The target is endonuclease YncB, of the thermonuclease family, from Sediminibacterium ginsengisoli.

Target sequence: MKSCLKNKLQTGVQYMMILNAMKFFLKSWVFIFLLLTGCGDRKKSKQVPLIFEASIIRITDGDTYHIVYNGEKKTVRLAHIDCAEILQPYGEAAKSFAATLCLGKKVVVRTTGKTDRYKRIVGEIILINGINLNKELIRNGLAWHFKQYSDDLEYAVLELAARKQHIGIWTQENPVAPWVWRHK

Starting binder: MSVVDAWRAFFRGRIDFAEILAEFGDDDDFREFIRELLELLAEGGSLAEKAREALEELEESEREAARQ

Backbone model:
Amino acid sequence: MKSCLKNKLQTGVQYMMILNAMKFFLKSWVFIFLLLTGCGDRKKSKQVPLIFEASIIRITDGDTYHIVYNGEKKTVRLAHIDCAEILQPYGEAAKSFAATLCLGKKVVVRTTGKTDRYKRIVGEIILINGINLNKELIRNGLAWHFKQYSDDLEYAVLELAARKQHIGIWTQENPVAPWVWRHK
Amino acid sequence: MSVVDAWRAFFRGRIDFAEILAEFGDDDDFREFIRELLELLAEGGSLAEKAREALEELEESEREAARQ
Repeated sequence: MKSCLKNKLQTGVQYMMILNAMKFFLKSWVFIFLLLTGCGDRKKSKQVPLIFEASIIRITDGDTYHIVYNGEKKTVRLAHIDCAEILQPYGEAAKSFAATLCLGKKVVVRTTGKTDRYKRIVGEIILINGINLNKELIRNGLAWHFKQYSDDLEYAVLELAARKQHIGIWTQENPVAPWVWRHK
Repeated sequence: MSVVDAWRAFFRGRIDFAEILAEFGDDDDFREFIRELLELLAEGGSLAEKAREALEELEESEREAARQ
């Protein structure tokens, strides 16, 4: 009975997140349509709605994705997480996992409303089946919660759960975070 | 209120840690989960200071219980 709490926290958090994302999608689609239908002759393509559909055309690494939205190429940096660098342990694994799930497919991008210093869209990628790709990467031990840029507790809980299950990154004796790796 | 919602409220200053302990603190598995989560957050980032404060409060709560 007491060990069920750990399972409930992992499963229940995932289930609640999926259901909430689905409800949000329905409401947000009406908003996206209104924005698209109201545009005049001076619309700049550098801005996107807070929630929109796009196609994934290329994945650079586990947390950097190239998309097409309204015929324009954009770059998405996954919010809340940091994947290993390509040459770091689990870097290629994170990229391959993401590619299996979303490469060449339509997804929903839920942006934070912010861009990073490289002008990338910072957001979450939601698969057509409602699964949050950012969270699946953490859950499978293929990314860290990026605590310096994210105070989202759900992501912290998902990382802790992956650590306790010794999944992916967390099978390593002394895993090195990507932000540490970058400064070597 | 879900566990994640309670933690969100605590870190945003809407409730204090004593309220978290009152709602969830009787469960030994939850107390161990709390400790581990707070220790992870205390390693760094924007929540680290508040996480360290909560760890001290959790430890004091456990000392109080042990005196009885």

Every structure and every effect on binding here was computed rather than measured.

## Variant 1

The binder received Val3Asn, Arg8Ile and Leu40Gly. Val3 had no stable contact, Arg8 grazed the target's Leu153 and Glu154, and Leu40 lay against its Lys147, Leu160 and Arg163. The prediction was a far looser binder than the starting design, with no reliable placement on the target. Losing the Leu40 side chain was a plausible cause, though it was not tested alone.

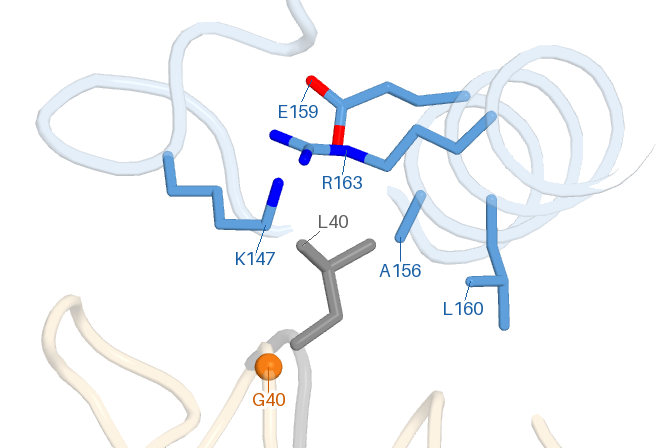
Leu40Gly beside target Lys147, Leu160 and Arg163, with the old side chain gray, the new residue orange and target residues blue. Dashes in these pictures mark polar contacts in a single prediction; the description keeps to bonds found in a majority of the models.

## Variant 2

Leu47Asp replaced a helix 4 leucine that rested on target Asp151 and Leu153. Predicted binding was weaker than for the starting design. The docking became uncertain, probably because a carboxylate would sacrifice nonpolar contact and repel Asp151.

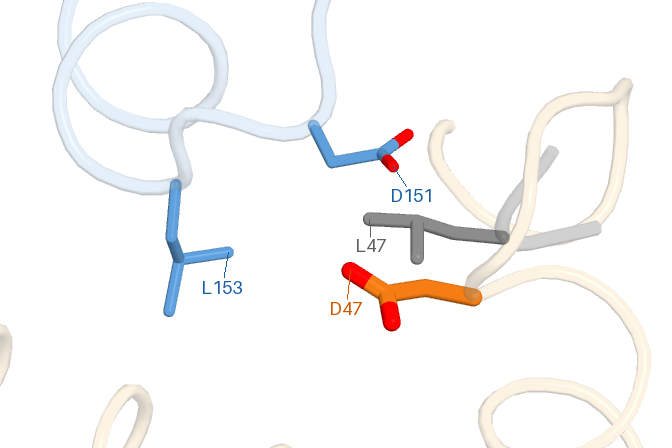
Leu47Asp with target Asp151 and Leu153.

## Variant 3

Asp29Glu, Glu36Phe and Leu40Arg all fell in helix 3. Asp29 had no lasting partner, while Glu36, like Leu40, touched target Leu160 and also formed a salt bridge with Lys164. Modelled recognition was much poorer, and no dependable complex emerged. Phenylalanine could not keep the bridge, and Arg40 may have been repelled by target Lys147 and Arg163.

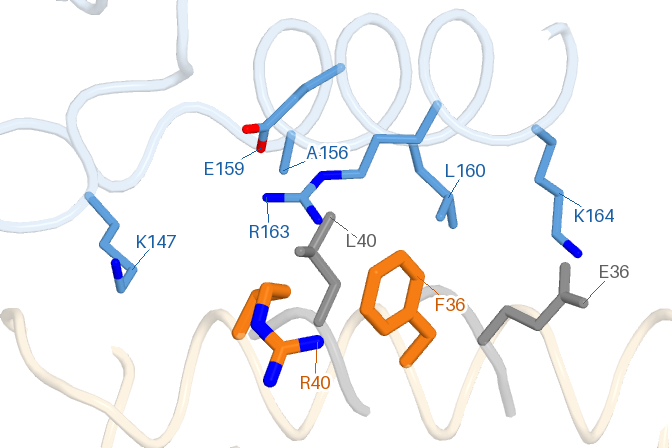
Leu40Arg and Glu36Phe near target Lys147, Leu160, Arg163 and Lys164.

## Variant 4

Asp27His changed a loop residue without stable target contacts, and Phe33Ile replaced a ring lying on target Val157 and Leu160. Predicted affinity improved greatly, making this the current lead. Ile33 lay against Lys164 instead, and His27 found no partner. The binder's Arg8 settled onto Leu153, while its Leu40 left Lys147. These shifts did not readily explain so large a gain.

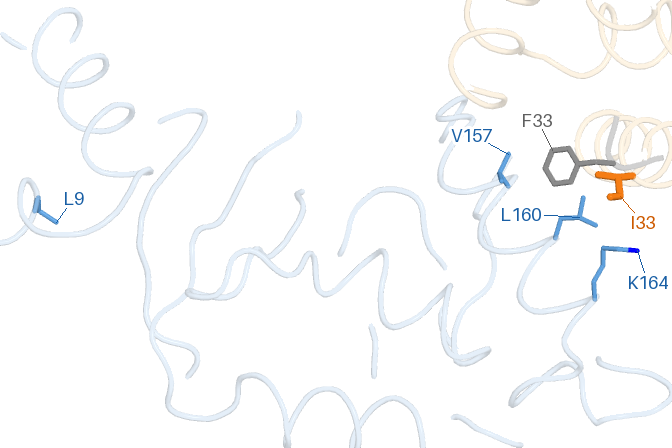
Phe33Ile with target Val157, Leu160 and Lys164.

## Variant 5

Arg8His and Leu40Gln came together. In the current lead, Arg8 touched target Leu153 and paired with Glu154, and Leu40 sat on Leu160. The variant was predicted to hold the target much less well. His8 kept Leu153 but lost the salt bridge. Gln40 hydrogen-bonded to Glu159 and the backbone of Ala156 and Leu160, and the binder's Glu43 paired with Arg163. These additions may not have repaid the lost bridge or the cost of stripping water from an amide.

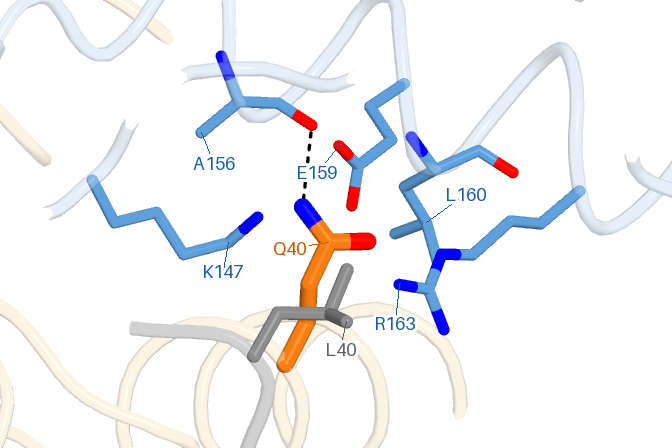
Leu40Gln among target Lys147, Ala156, Glu159 and Leu160.

## Variant 6

Arg8Phe and Phe11Glu replaced two residues touching target Leu153, and Leu37Phe replaced one seated on Ala156, Val157 and Leu160. The expected result was a far looser binder, and its position could not be trusted. A charge beside Leu153, crowding at position 37 or loss of the Arg8 bridge could each have contributed.

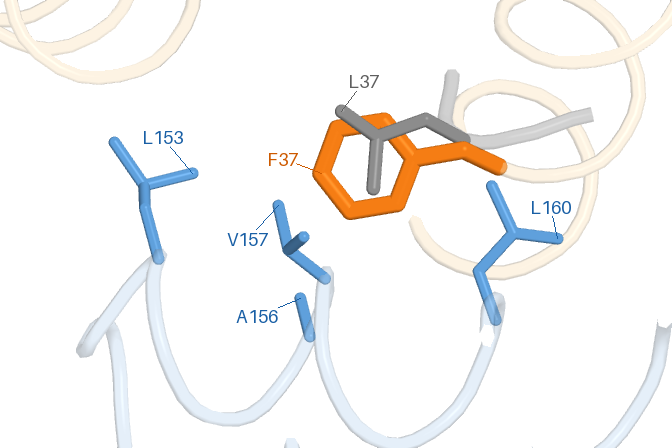
Leu37Phe, overlaid on the earlier pose, with target Leu153, Ala156, Val157 and Leu160.

## Variant 7

Asp26Arg reversed the charge of a loop residue that made no persistent target contact. Computed binding was stronger, and this became the current lead. Arg26 made none either, so contacts did not explain the gain; easing the binder's negative charge may have helped.

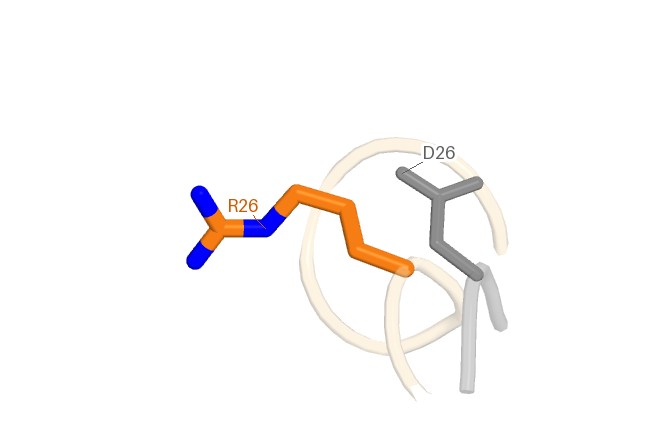
Asp26Arg, with no target residue close enough to draw.

## Variant 8

Trp7Met and Gly44Gln replaced residues that only brushed target Leu153 and Lys147, respectively. Predicted recognition was poorer than in the current lead. Met7 remained marginal and Gln44 reached target Trp179, but the binder's Val4, Arg8 and Leu37 lost contact with Glu154, Leu153 and Leu160, respectively. One peripheral contact apparently did not offset that loosening.

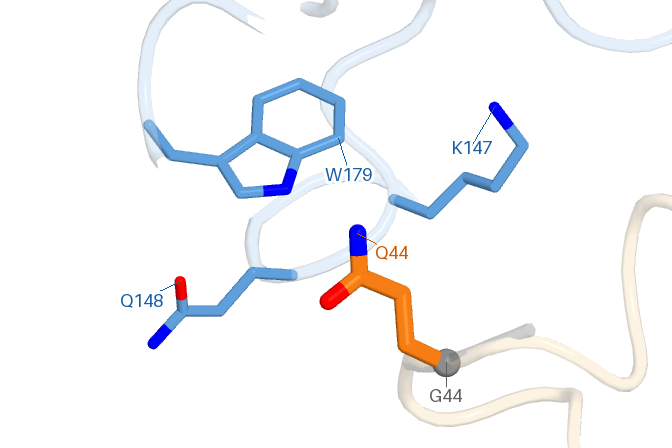
Gly44Gln near target Lys147, Gln148 and Trp179.

## Variant 9

Trp7Leu, Leu40Met and Glu62Asp were combined. Trp7 skimmed target Leu153, Leu40 touched Glu159, Leu160 and Arg163, and Glu62 had no regular partner. Modelled affinity improved, and all three replacements entered the current lead.

Met40 kept the leucine's contacts and added Lys147 and Ala156, while Leu7 and Asp62 gained none. The binder's Glu43 paired with Arg163 and its Ser46 hydrogen-bonded to the Lys147 backbone, although Val4 left Glu154, and Arg8 and Leu47 slipped off Leu153. Flexible methionine may have suited a patch lined by the carbon stems of charged residues, but its contribution was not isolated.

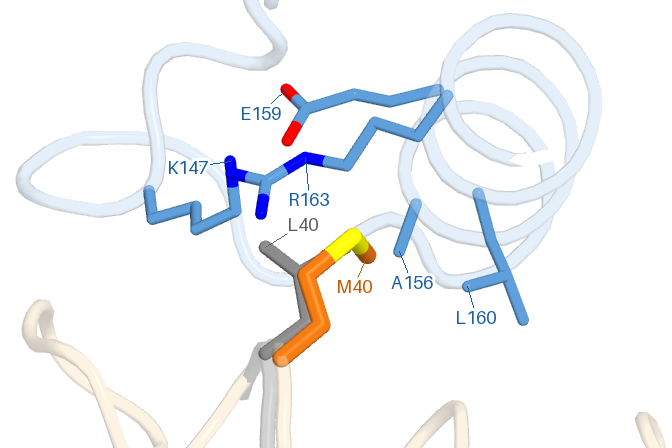
Leu40Met among target Lys147, Ala156, Glu159, Leu160 and Arg163.

## Variant 10

His27Asp and Ile33Phe restored two starting residues, alongside Phe30Asn. Of the outgoing residues, only Ile33 reached the target, lightly, at Leu160 and Lys164. The variant was predicted to hold the target better and became the current lead. Phe33 again covered Val157 and Leu160, and the binder's Val4 met Val157. Fuller nonpolar packing may have helped, but the opposite swap had also accompanied a gain, so the preference at 33 may depend on its surroundings.

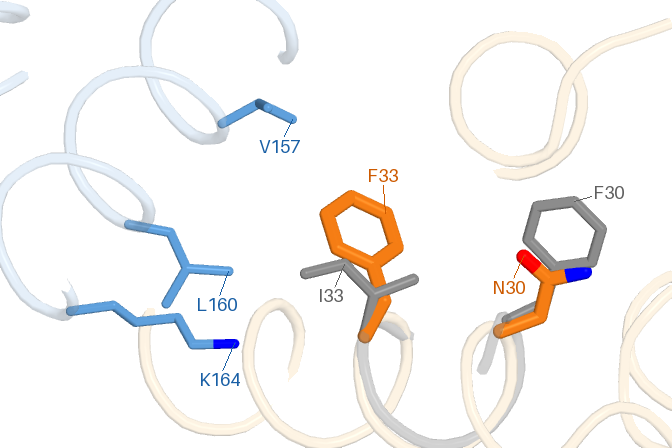
Ile33Phe and Phe30Asn, with target Val157, Leu160 and Lys164.

## Variant 11

This variant carried Arg8Val, Glu36Asp and Leu47Asn. Arg8 grazed target Leu153 and Glu154, Glu36 lay along Leu160 and Lys164, and Leu47 rested on Asp151. The prediction was a much looser binder than the current lead. Val8 met Leu153, and Asp36 kept the Lys164 salt bridge but no longer packed against that lysine. Asn47 hardly reached the target. Thinner packing at 36 and 47 was a plausible cause.

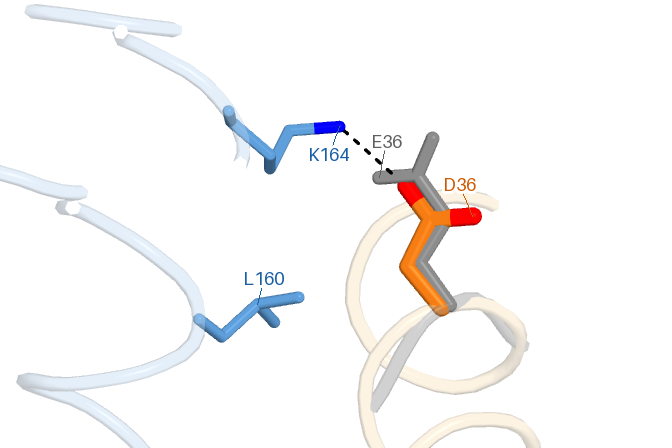
Glu36Asp with target Leu160 and Lys164, the old binder overlaid on the new pose.

## Variant 12

Leu7Arg and Leu47Glu put charges in place of leucines that skimmed target Leu153 and rested on Asp151, respectively. Predicted binding was far weaker. The binder shifted, with Arg7 pairing with Glu154 but approaching Lys135, and Glu47 sitting beside Asp151. Its Phe11 lost Leu153 and its Val4 lost Val157. Repulsion at either site may have outweighed the new bridge.

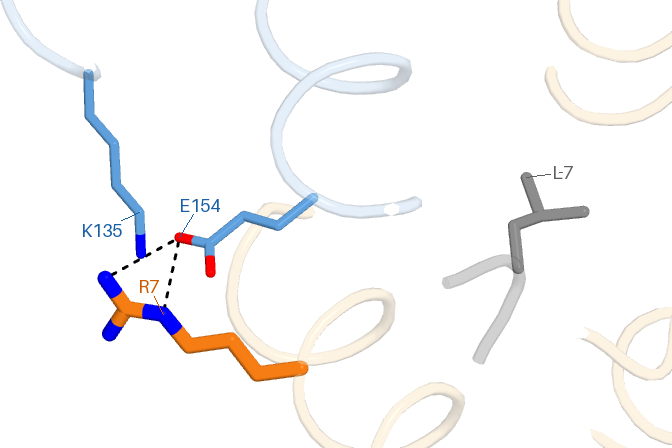
Leu7Arg with target Lys135 and Glu154, the old binder overlaid on the new pose.

## Variant 13

Gly44Tyr added a ring where the loop had only brushed target Lys147. Modelled recognition was about equal to that of the current lead, which was kept. Tyr44 hydrogen-bonded to Lys147 and lay against it and Trp179, and the binder's Leu41 also reached Lys147. This edge evidently had room for bulk, but the extra contacts brought no clear benefit.

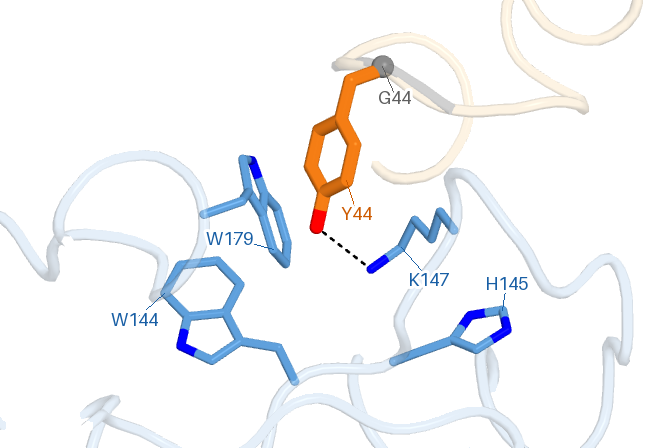
Gly44Tyr near target Trp144, His145, Lys147 and Trp179.

## Variant 14

Glu36Phe, Met40Phe and Leu47Pro replaced the partner of target Lys164, the side chain spanning Lys147 to Arg163, and the leucine on Asp151. Computed affinity worsened sharply, with no credible docking. The salt bridge was necessarily lost, a rigid ring may have fitted poorly at 40, and proline may have disturbed helix 4.

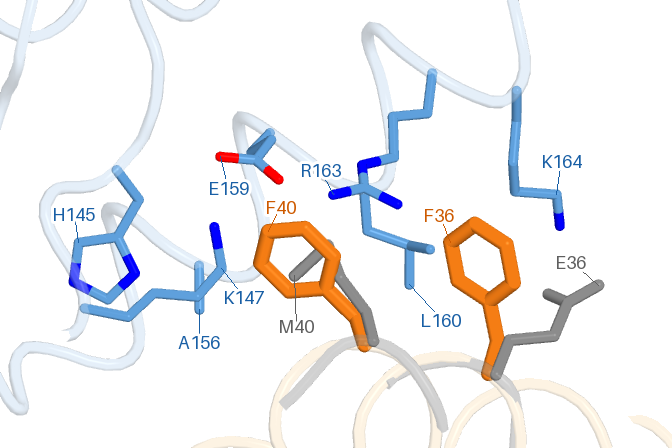
Met40Phe and Glu36Phe, overlaid on the earlier pose, near target Lys147, Leu160, Arg163 and Lys164.

## Variant 15

Arg8Leu, Phe33Asn and Glu36Asp came together. Arg8 lightly touched target Leu153 and Glu154, Phe33 covered Val157 and Leu160, and Glu36 paired with Lys164. The variant was predicted to hold the target far less well. Leu8 met Leu153 and Asp36 kept the glutamate's contacts, whereas Asn33 traded nonpolar packing for a hydrogen bond to Lys164. That trade was the likeliest cause.

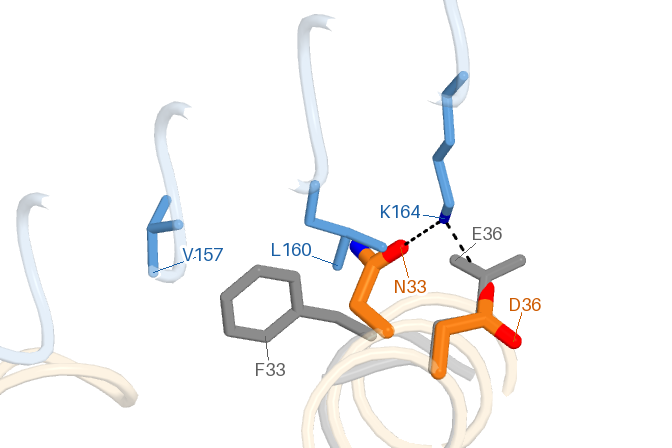
Glu36Asp and Phe33Asn with target Val157, Leu160 and Lys164.

## Variant 16

Phe11Val shrank a residue lying on target Leu153, and Leu41Met replaced one that grazed Leu153 and Ala156. A looser binder was predicted. Both new residues touched Leu153, but the binder's Met40 lost Lys147. That loss, or valine's smaller surface, may have been responsible.

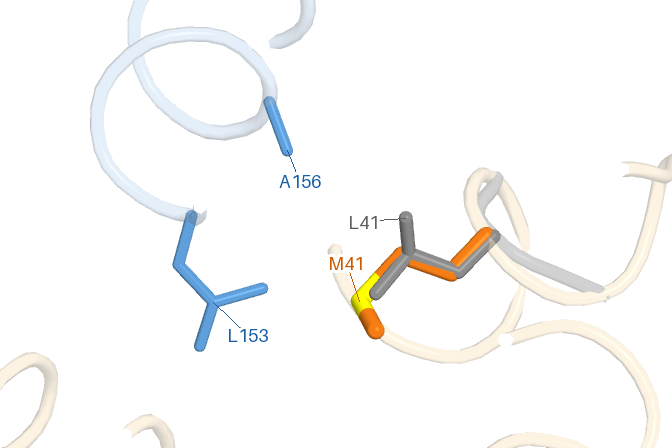
Leu41Met with target Leu153 and Ala156.

## Variant 17

Val4Thr, Leu7Phe and Gly45Ala were combined. Val4 rested on target Val157, Leu7 skimmed Leu153, and Gly45 brushed Lys147 and Gln148. Predicted binding was much weaker, and the placement was unreliable. A hydroxyl against Val157 or strain in the loop might have mattered, but no contacts were available to tell.

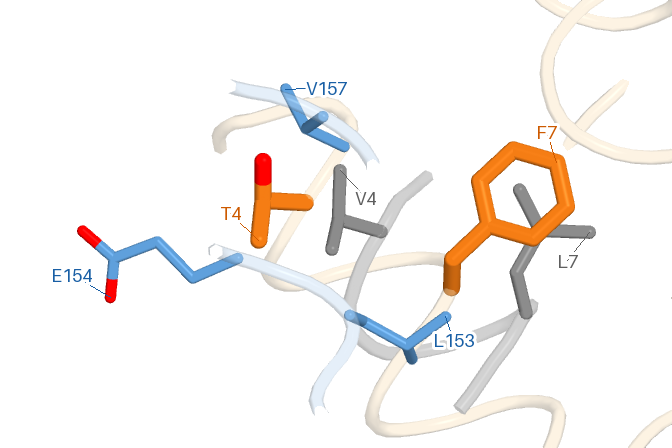
Val4Thr and Leu7Phe near target Leu153, Glu154 and Val157.

## What the target wants

Variant 10 was the best overall, with a confidently modelled interface and far better predicted binding than the start. It carried Trp7Leu, Asp26Arg, Phe30Asn, Leu40Met and Glu62Asp.

Final binder: MSVVDALRAFFRGRIDFAEILAEFGRDDDNREFIRELLEMLAEGGSLAEKAREALEELEESDREAARQ

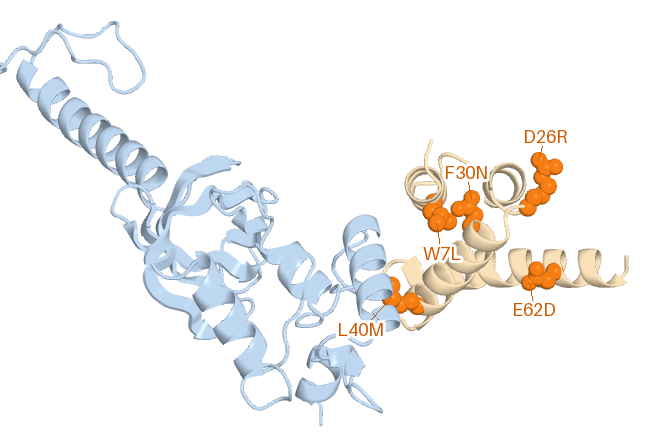
The final complex, with the target pale blue, the binder pale orange and side chains that differ from the start as orange spheres.

The predictions favored nonpolar cover for the target's Leu153, Ala156, Val157 and Leu160, supplied by the binder's Val4, Phe11, Phe33, Leu37 and flexible Met40. At the rim, they favored acidic Glu36 and Glu43 opposite Lys164 and Arg163, Ser46 bonded to the Lys147 backbone, and Leu47 against Asp151. Arginine was preferred to aspartate at 26 despite making no stable contact.

They argued against acid at 47 and, less directly because the replacements came in groups, against polar residues at 11, 33 and 40, glycine or phenylalanine at 40, and shortening or removing the acid at 36. New hydrogen bonds and salt bridges did not appear to compensate for lost packing.